# Sequence edits in a minibinder against an Actinomycetes lipase family hydrolase

The target is a lipase family alpha/beta hydrolase from Actinomycetes.

Target sequence: MLASTGAPKVDIVGHSQGGMMPRYYMKFLGGAAKVNKLVGIVPSNHGTNMSGLVELGSLLGITQAVVRAAPAAGQQIVGSDFLKKLNEGGDTEPGPTYIVLATKYDEVVTPYTSEFLNGSNAQNVLLQDKCPNDTNAHVGIAFDPVMIKFVLNSLDIWGPYWPIDCARPLG

Starting minibinder sequence: QSPSPDNFVLVFPSMSGRPFISARSYYDSEGRLVRVVRKRDENGDEWEAVVTLRRVGDGWFLESIDVRKL

Co-folded model of the target and the binder:
């Protein structure tokens, strides 16, 4: 019998590394049976190239909050042992819905297409495909009301997914 | 992992697929959205999601999503 036991499932929303790391729980720790939706905002699913590492270092020099992320930077390099293990065999587990919001102005996860997940249960959205004049980048998207509306729509909490009013997404 | 603007994570019971009963939106004195309350019914049980937003400069931060059975 399938794992539909009536136990409550969770939804997860994560930004950057926080949008990628739950996949470890889902793949290796039995989490795929416990998670309904994973919504990743600019998630480092396939890491970043050298250009993104330079931008991460610059952000670390600018803000104290980003300094705390520096020990994890090596895990985000394309081809790292961690990401090879995480992505081996495919990007998604059967069961959960994976949702990705990316921005083409991402200067930390580069190229931004490395944020996207391959799989029939993955929904990949580029911010500029929906709101072409939105120029939010990696950090700024975390404060973008368009991102908030997207998240709440994806979770079935608030409103239809589209059209979002890009100028006043939260009304 | 630790919350930060660069890698925040929120985890909460899923509301997806449940019939909804009501939704309420709350605005501050400047007309900006600060809270969304959504109620859903599941087999006679009511579930509530409370979304709390915080103003940060000209932007918004999704501070919390709290889901509970009423």
């Amino acid at each position: 019998m399938l794992a539909s036991t009536g136990a409550p499932k969770v939804d997860i929303v994560g930004h950057s590394q926080g949008g990628m790391m739950p996949r470890y729980y889902m793949k290796f720790l039995g989490g795929a049976a416990k998670v309904n939706k994973l919504v990743g905002i600019v998630p480092s699913n396939h890491g970043t190239n050298m250009s993104g590492l330079v931008e991460l270092g610059s952000l670390l020099g600018i803000t104290q909050a980003v300094v705390r992320a520096a020990p994890a930077a090596g895990q985000q390099i394309v081809g790292s042992d961690f990401l090879k293990k995480l992505n081996e065999g495919g990007d998604t587990e059967p069961g959960p819905t994976y949702i990705v919001l990316a921005t083409k102005y991402d200067e930390v996860v580069t190229p931004y297409t490395s944020e996207f997940l391959n799989g029939s249960n993955a929904q990949n959205v580029l911010l500029q495909d929906k709101c072409p004049n939105d120029t939010n980048a990696h950090v700024g998207i975390a404060f973008d009301p368009v991102m908030i509306k997207f998240v709440l729509n994806s979770l079935d909490i608030w409103g239809p997914y589209w059209p979002i009013d890009c100028a006043r997404p939260l009304g | 992992q630790s919350p930060s603007p660069d890698n925040f994570v929120l985890v909460f019971p899923s509301m997806s697929g449940r019939p909804f009963i009501s939704a309420r939106s709350y605005y501050d004195s400047e007309g900006r959205l600060v809270r969304v309350v959504r109620k859903r019914d599941e087999n006679g049980d009511e579930w509530e999601a409370v979304v709390t937003l915080r103003r940060v400069g000209d932007g918004w931060f999704l501070e919390s999503i709290d889901v509970r059975k009423l």

All structures and effects on binding described here are computed predictions, not laboratory measurements.

1. The first variant carries Gln1Thr, at the binder's N-terminus, where the glutamine has no lasting contact with the target. Predicted binding is essentially unchanged, and the starting design remains the parent sequence. The threonine finds no steady partner either, which probably explains why the exchange matters so little.

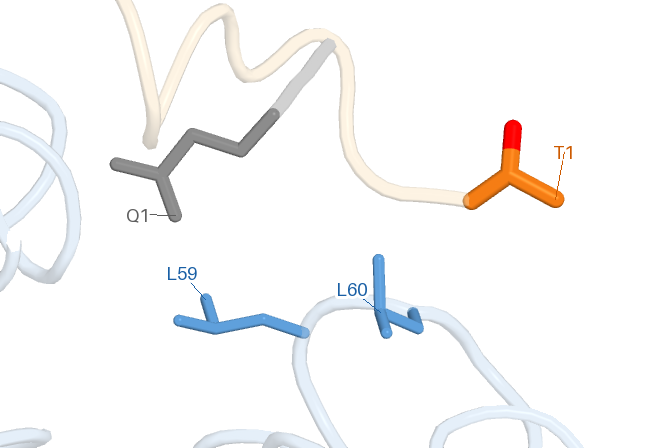
Gln1Thr near target Leu59 and Leu60, with the old binder overlaid on the new pose, the old side chain in gray, the new one in orange and target residues in blue. Only one of the repeated predictions is pictured each time, with dashes for its possible hydrogen bonds; the text goes by what most predictions agree on, which may be fewer bonds.

2. Arg40Tyr replaces an arginine in the binder's third strand that rests against target Asp156 and hydrogen-bonds to its backbone. Predicted binding is stronger, and this variant becomes the parent sequence. Tyr40 only grazes target Asp156 and Ile157, while binder Ser14 gains contact with target Val10. These modest contacts do not readily explain the gain.

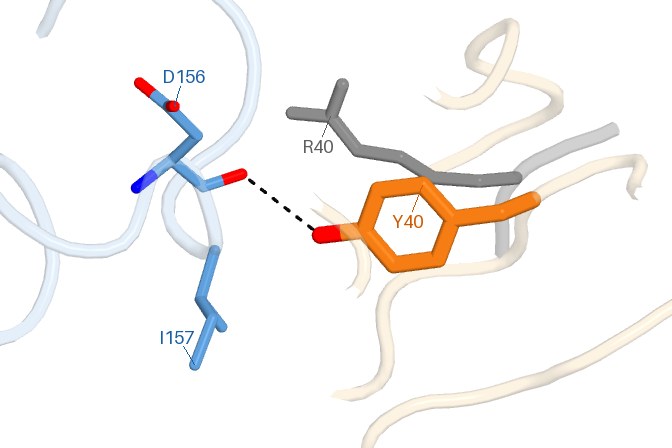
Arg40Tyr beside target Asp156 and Ile157.

3. This variant combines Pro3Phe, in the binder's N-terminal loop, with Val34Ile, in its third strand. Neither original residue touches the target consistently. Together the edits are expected to help, and both enter the parent sequence. Phe3 lies against target Glu55, whereas Ile34 still has no steady target partner. The aromatic ring may add useful contact surface, and isoleucine is well suited to a strand, but neither edit is tested alone, so neither can be given the credit.

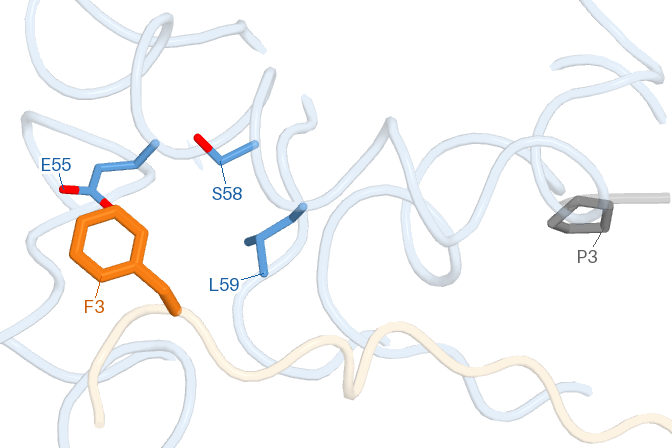
Pro3Phe with target Glu55, Ser58 and Leu59, the old binder overlaid on the new pose.

4. Phe3Asn removes the ring that meets target Glu55, and Val51Met replaces a fourth-strand valine nestled against target Leu152 and Ile157. Predicted binding stays about the same, so the parent sequence is retained. Asn3 only brushes target Val139, and Met51 keeps target Leu152 while trading Ile157 for Trp158. Nearby, binder Met15 picks up target Ile157, and binder Arg38 shifts its packing from there to target Trp158. This hydrophobic patch may accept several arrangements, although opposing effects of the two edits could also cancel.

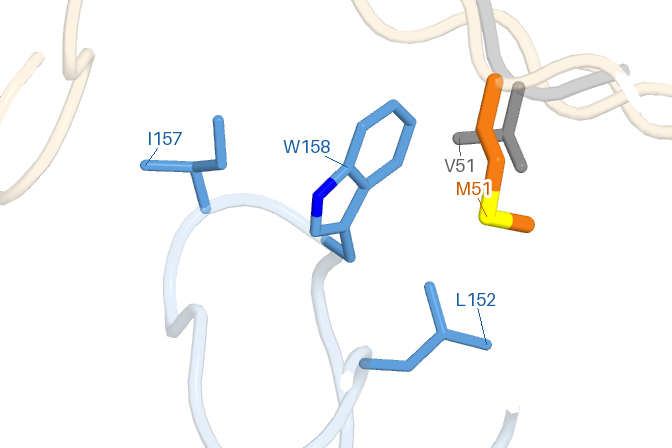
Val51Met among target Leu152, Ile157 and Trp158.

5. Phe12Trp enlarges a ring in the binder's first strand. Phe12 pairs its backbone with that of target Asp11 and sits against target Asp11, Val13 and Leu155. Predicted binding is much weaker, and the parent sequence keeps phenylalanine. Trp12 retains the same backbone hydrogen bond and the same neighbours, so the contacts alone do not account for the loss. One possibility is that the bulkier indole fits poorly in a space fixed by the paired strands.

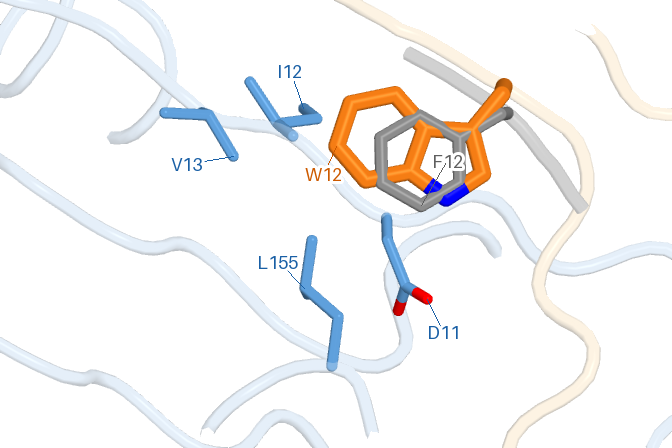
Phe12Trp with target Asp11, Ile12, Val13 and Leu155.

6. Ser2Arg puts a long, positively charged side chain in the binder's N-terminal loop, where serine lightly touches target Glu55. The edit leaves predicted binding about where it was and is not carried forward. Arginine could in principle pair with that glutamate, but Arg2 forms no persistent target contact, perhaps because this end of the chain is mobile.

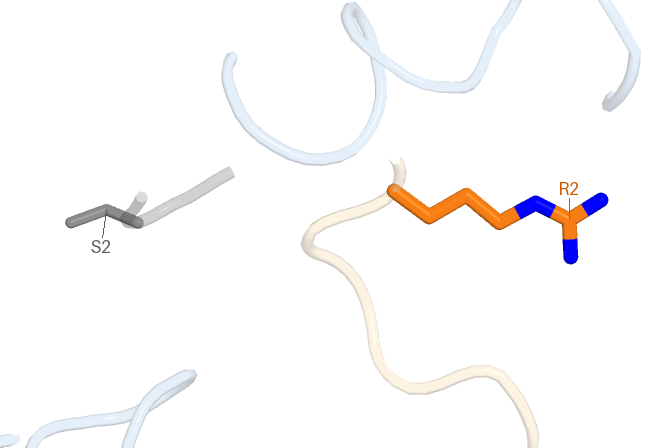
Ser2Arg, with the old binder overlaid on the new pose and no target residue close enough to draw.

7. Leu62Ala shortens a side chain in the binder's fifth strand that presses against Ile148 in a target helix. Predicted binding is sharply reduced, and Leu62 stays in the parent sequence. Alanine scarcely reaches target Ile148, and binder Trp60 also loses its contact with that residue. The leucine probably supplies hydrophobic bulk that fills the space against the helix and supports neighbouring packing.

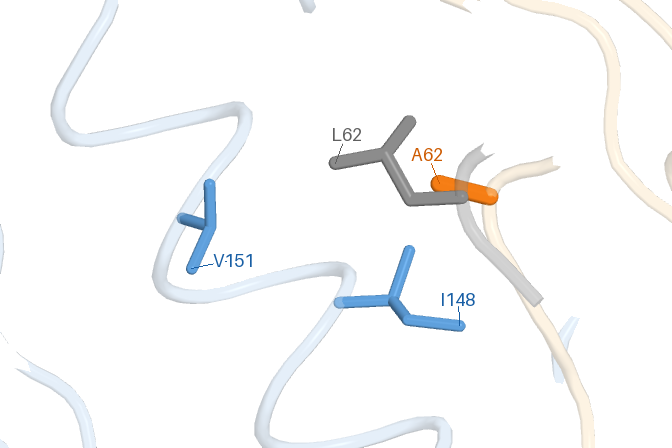
Leu62Ala facing target Ile148 and Val151.

8. Ser2Lys is paired with Arg38Leu. Binder Ser2 has only a glancing contact with target Glu55, while Arg38, in the binder's third strand, lies along target Ile157 and hydrogen-bonds to its backbone. There is little change in predicted binding, and neither edit is kept. Neither new side chain holds a target contact, and the binder shifts position. Binder Leu33 loses target Trp158 and Leu170, but binder Pro5, Asn7 and Leu53 gain contacts with target Phe143, Gln17 and Leu170, respectively. The gains may offset the losses.

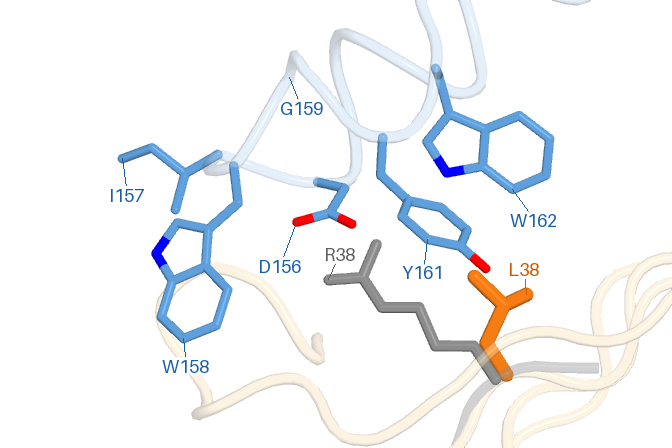
Arg38Leu near the target loop containing Asp156, Ile157, Trp158 and Trp162.

9. Arg38Tyr, made alone, replaces the same binder arginine, with its packing and hydrogen bond at target Ile157. The edit is expected neither to help nor to hurt appreciably, and the parent sequence stands. Tyr38 lies against target Ile157 and Trp158 without that hydrogen bond. Meanwhile, binder Leu33 loses target Trp158, binder Val51 loses target Ile157, and a hydrogen bond from binder Tyr40 to the backbone of target Asp156 is lost. The ring seems to redistribute contacts along this loop, and both variants at position 38 suggest that the arginine is dispensable.

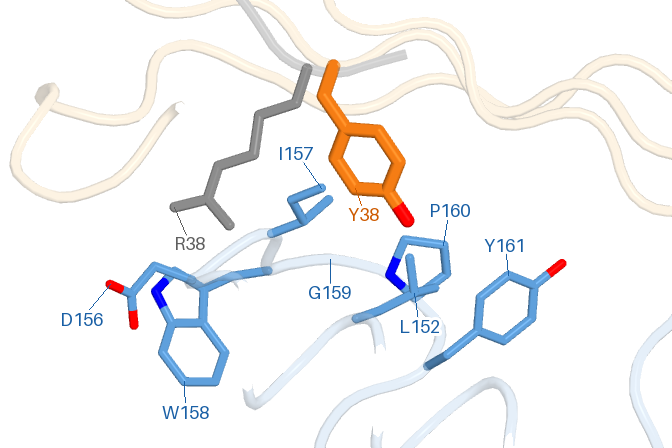
Arg38Tyr with target Leu152 and the loop from Asp156 to Tyr161.

10. Phe12Tyr adds a hydroxyl to the first-strand ring that contacts target Asp11, Val13 and Leu155. Predicted binding is weaker, and the edit is dropped. Tyr12 preserves the backbone pairing and adds a hydrogen bond to target Asp11, but it no longer packs against target Val13. Taken with the tryptophan variant, this suggests a snug site that disfavors larger or more polar rings, even when they offer an extra hydrogen bond.

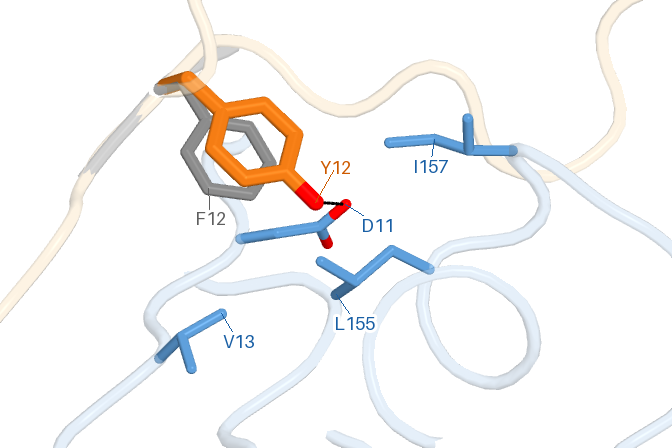
Phe12Tyr with target Asp11, Val13, Leu155 and Ile157.

11. Leu62Glu introduces a negative charge where the binder's leucine meets target Ile148. This edit is expected to hurt greatly and is not adopted. Glu62 makes no stable contact with the target, probably because burying a carboxylate against nonpolar side chains is costly. Alanine and glutamate together point to a need for both size and hydrophobicity here.

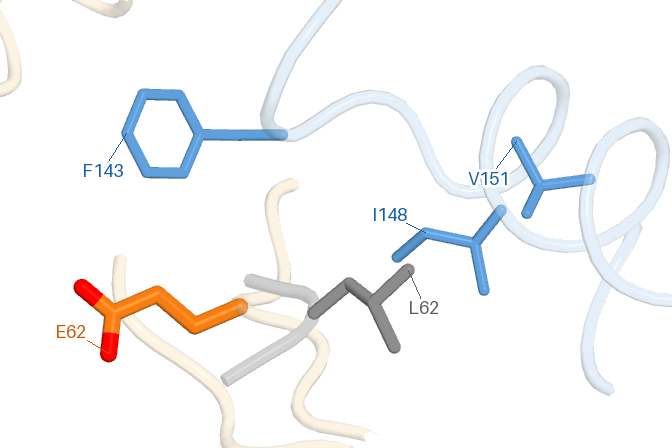
Leu62Glu near target Phe143, Ile148 and Val151.

12. Asp6Tyr alters a residue in the binder's N-terminal loop that touches target Phe143 and hydrogen-bonds through its backbone to target His15. Predicted binding is improved, making this variant the parent sequence. Tyr6 settles among target His15, Ser16, Leu56, Leu59, Leu60, Thr63 and His138, and hydrogen-bonds to that serine. The binder shifts, bringing its Pro5 onto target Phe143 and its Asn7 into hydrogen bonds with target His15 and Gln17, while its Leu33 loses packing with target Trp158 and Leu170. Tyrosine probably suits this mixed pocket because its ring covers the leucines while its hydroxyl can satisfy a polar partner.

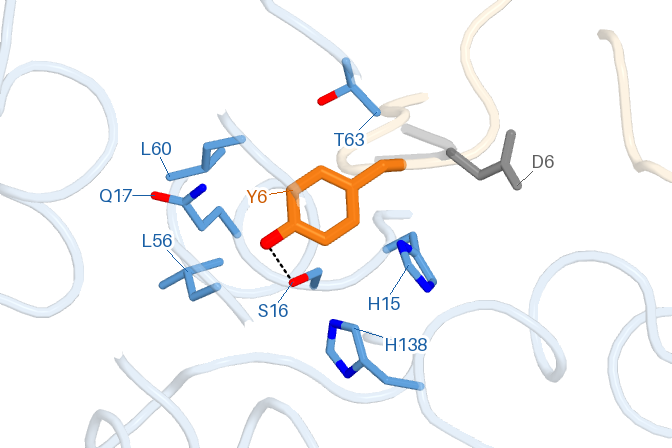
Asp6Tyr among target His15, Ser16, Gln17, Leu56, Leu60, Thr63 and His138.

13. Asn7Asp changes the next binder residue, whose backbone hydrogen-bonds to target His15 and whose side chain rests on target Gln17 and bonds to its backbone. Predicted binding is effectively unchanged, and the parent sequence keeps asparagine. Asp7 has no lasting target contact, binder Pro5 loses target Phe143, and binder Tyr6 loses target His15. The contacts do not explain why these losses cost so little.

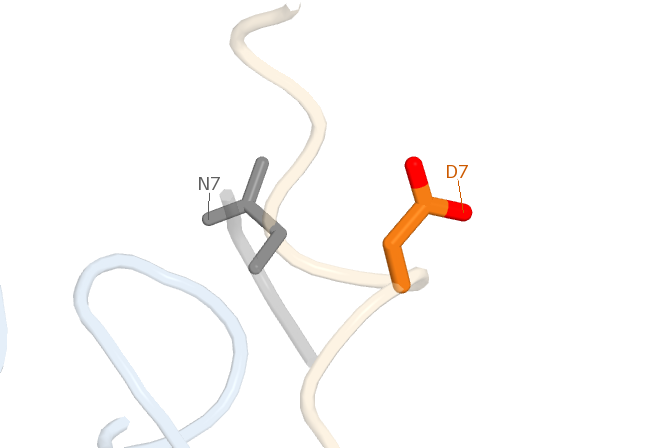
Asn7Asp, with the old binder overlaid on the new pose and no target residue near enough to show.

14. Leu33Gly removes a third-strand side chain that now only skims target Trp158, and Leu53Ile reshapes a fourth-strand side chain touching target Ile148, Trp158 and Leu170. Predicted binding is similar to that of the parent sequence, which is retained. Gly33 has no steady target partner, and Ile53 keeps only target Ile148. Binder Leu62 gains contact with that isoleucine, while binder Pro5 loses its packing and binder Asn7 its hydrogen bonds. The two replaced leucines appear nonessential in this pose, at least when edited together.

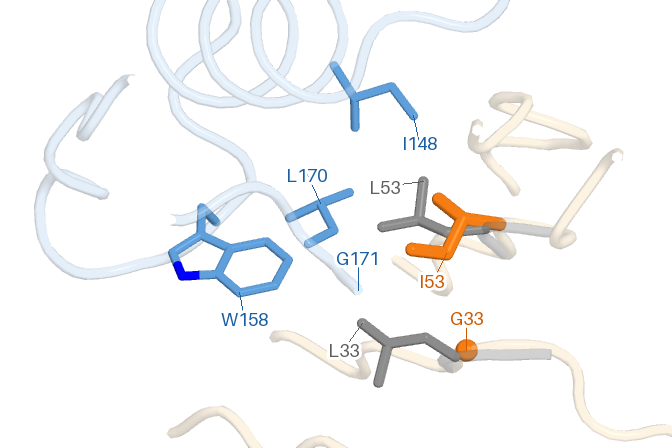
Leu53Ile and Leu33Gly with target Ile148, Trp158, Leu170 and Gly171.

15. Gly59Met adds a side chain in the binder's fifth strand, where glycine makes marginal contact with target Phe143. No clear change in predicted binding follows, and the edit is not kept. Met59 lies against target Phe143, and binder Leu53 gains target Trp162. The methionine may add little because binder Val56 and Phe61 already cover that phenylalanine.

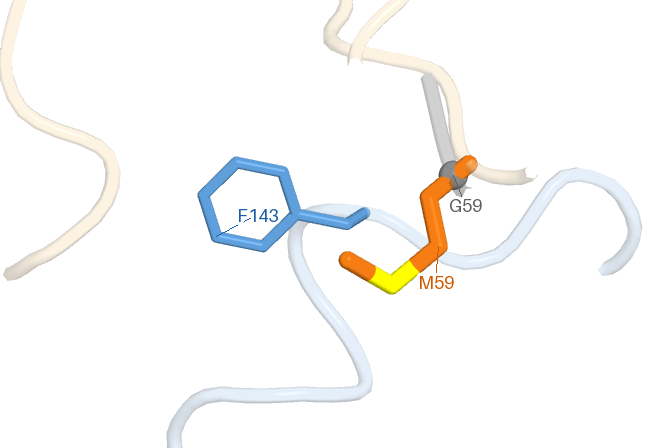
Gly59Met beside target Phe143.

The best design overall is variant 12, which carries Pro3Phe, Asp6Tyr, Val34Ile and Arg40Tyr. Its predicted binding is much stronger than that of the starting design, and its interface is modelled with confidence.

Final sequence: QSFSPYNFVLVFPSMSGRPFISARSYYDSEGRLIRVVRKYDENGDEWEAVVTLRRVGDGWFLESIDVRKL

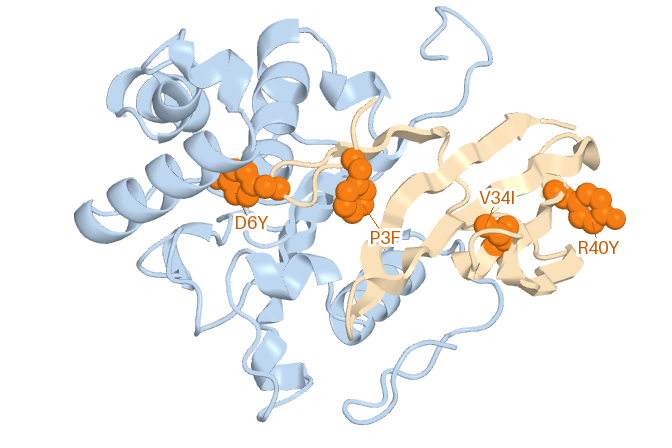
The final complex, with the target in pale blue, the binder in pale orange and side chains that differ from the start as orange spheres.

The predictions favor a binder that pairs its backbone, through residues 8, 10, 12 and 14, with the target segment from Lys9 to His15. Within that pairing, binder position 12 does best with phenylalanine among the rings tried. Position 62 calls for a sizeable nonpolar side chain such as leucine, facing the target helix that bears Ile148 and Leu152. At binder position 6, tyrosine is favored over aspartate for the pocket between target Ser16, His138 and the leucine-rich helix. Binder Tyr40 is also favored, for unclear reasons, as are Phe3 and Ile34 taken as a pair.

The predictions argue against larger or more polar rings at binder position 12 and against small or acidic residues at position 62. The edits tried at binder positions 1, 2, 7, 38 and 59 make little difference, and an added contact or hydrogen bond does not by itself mean stronger predicted binding.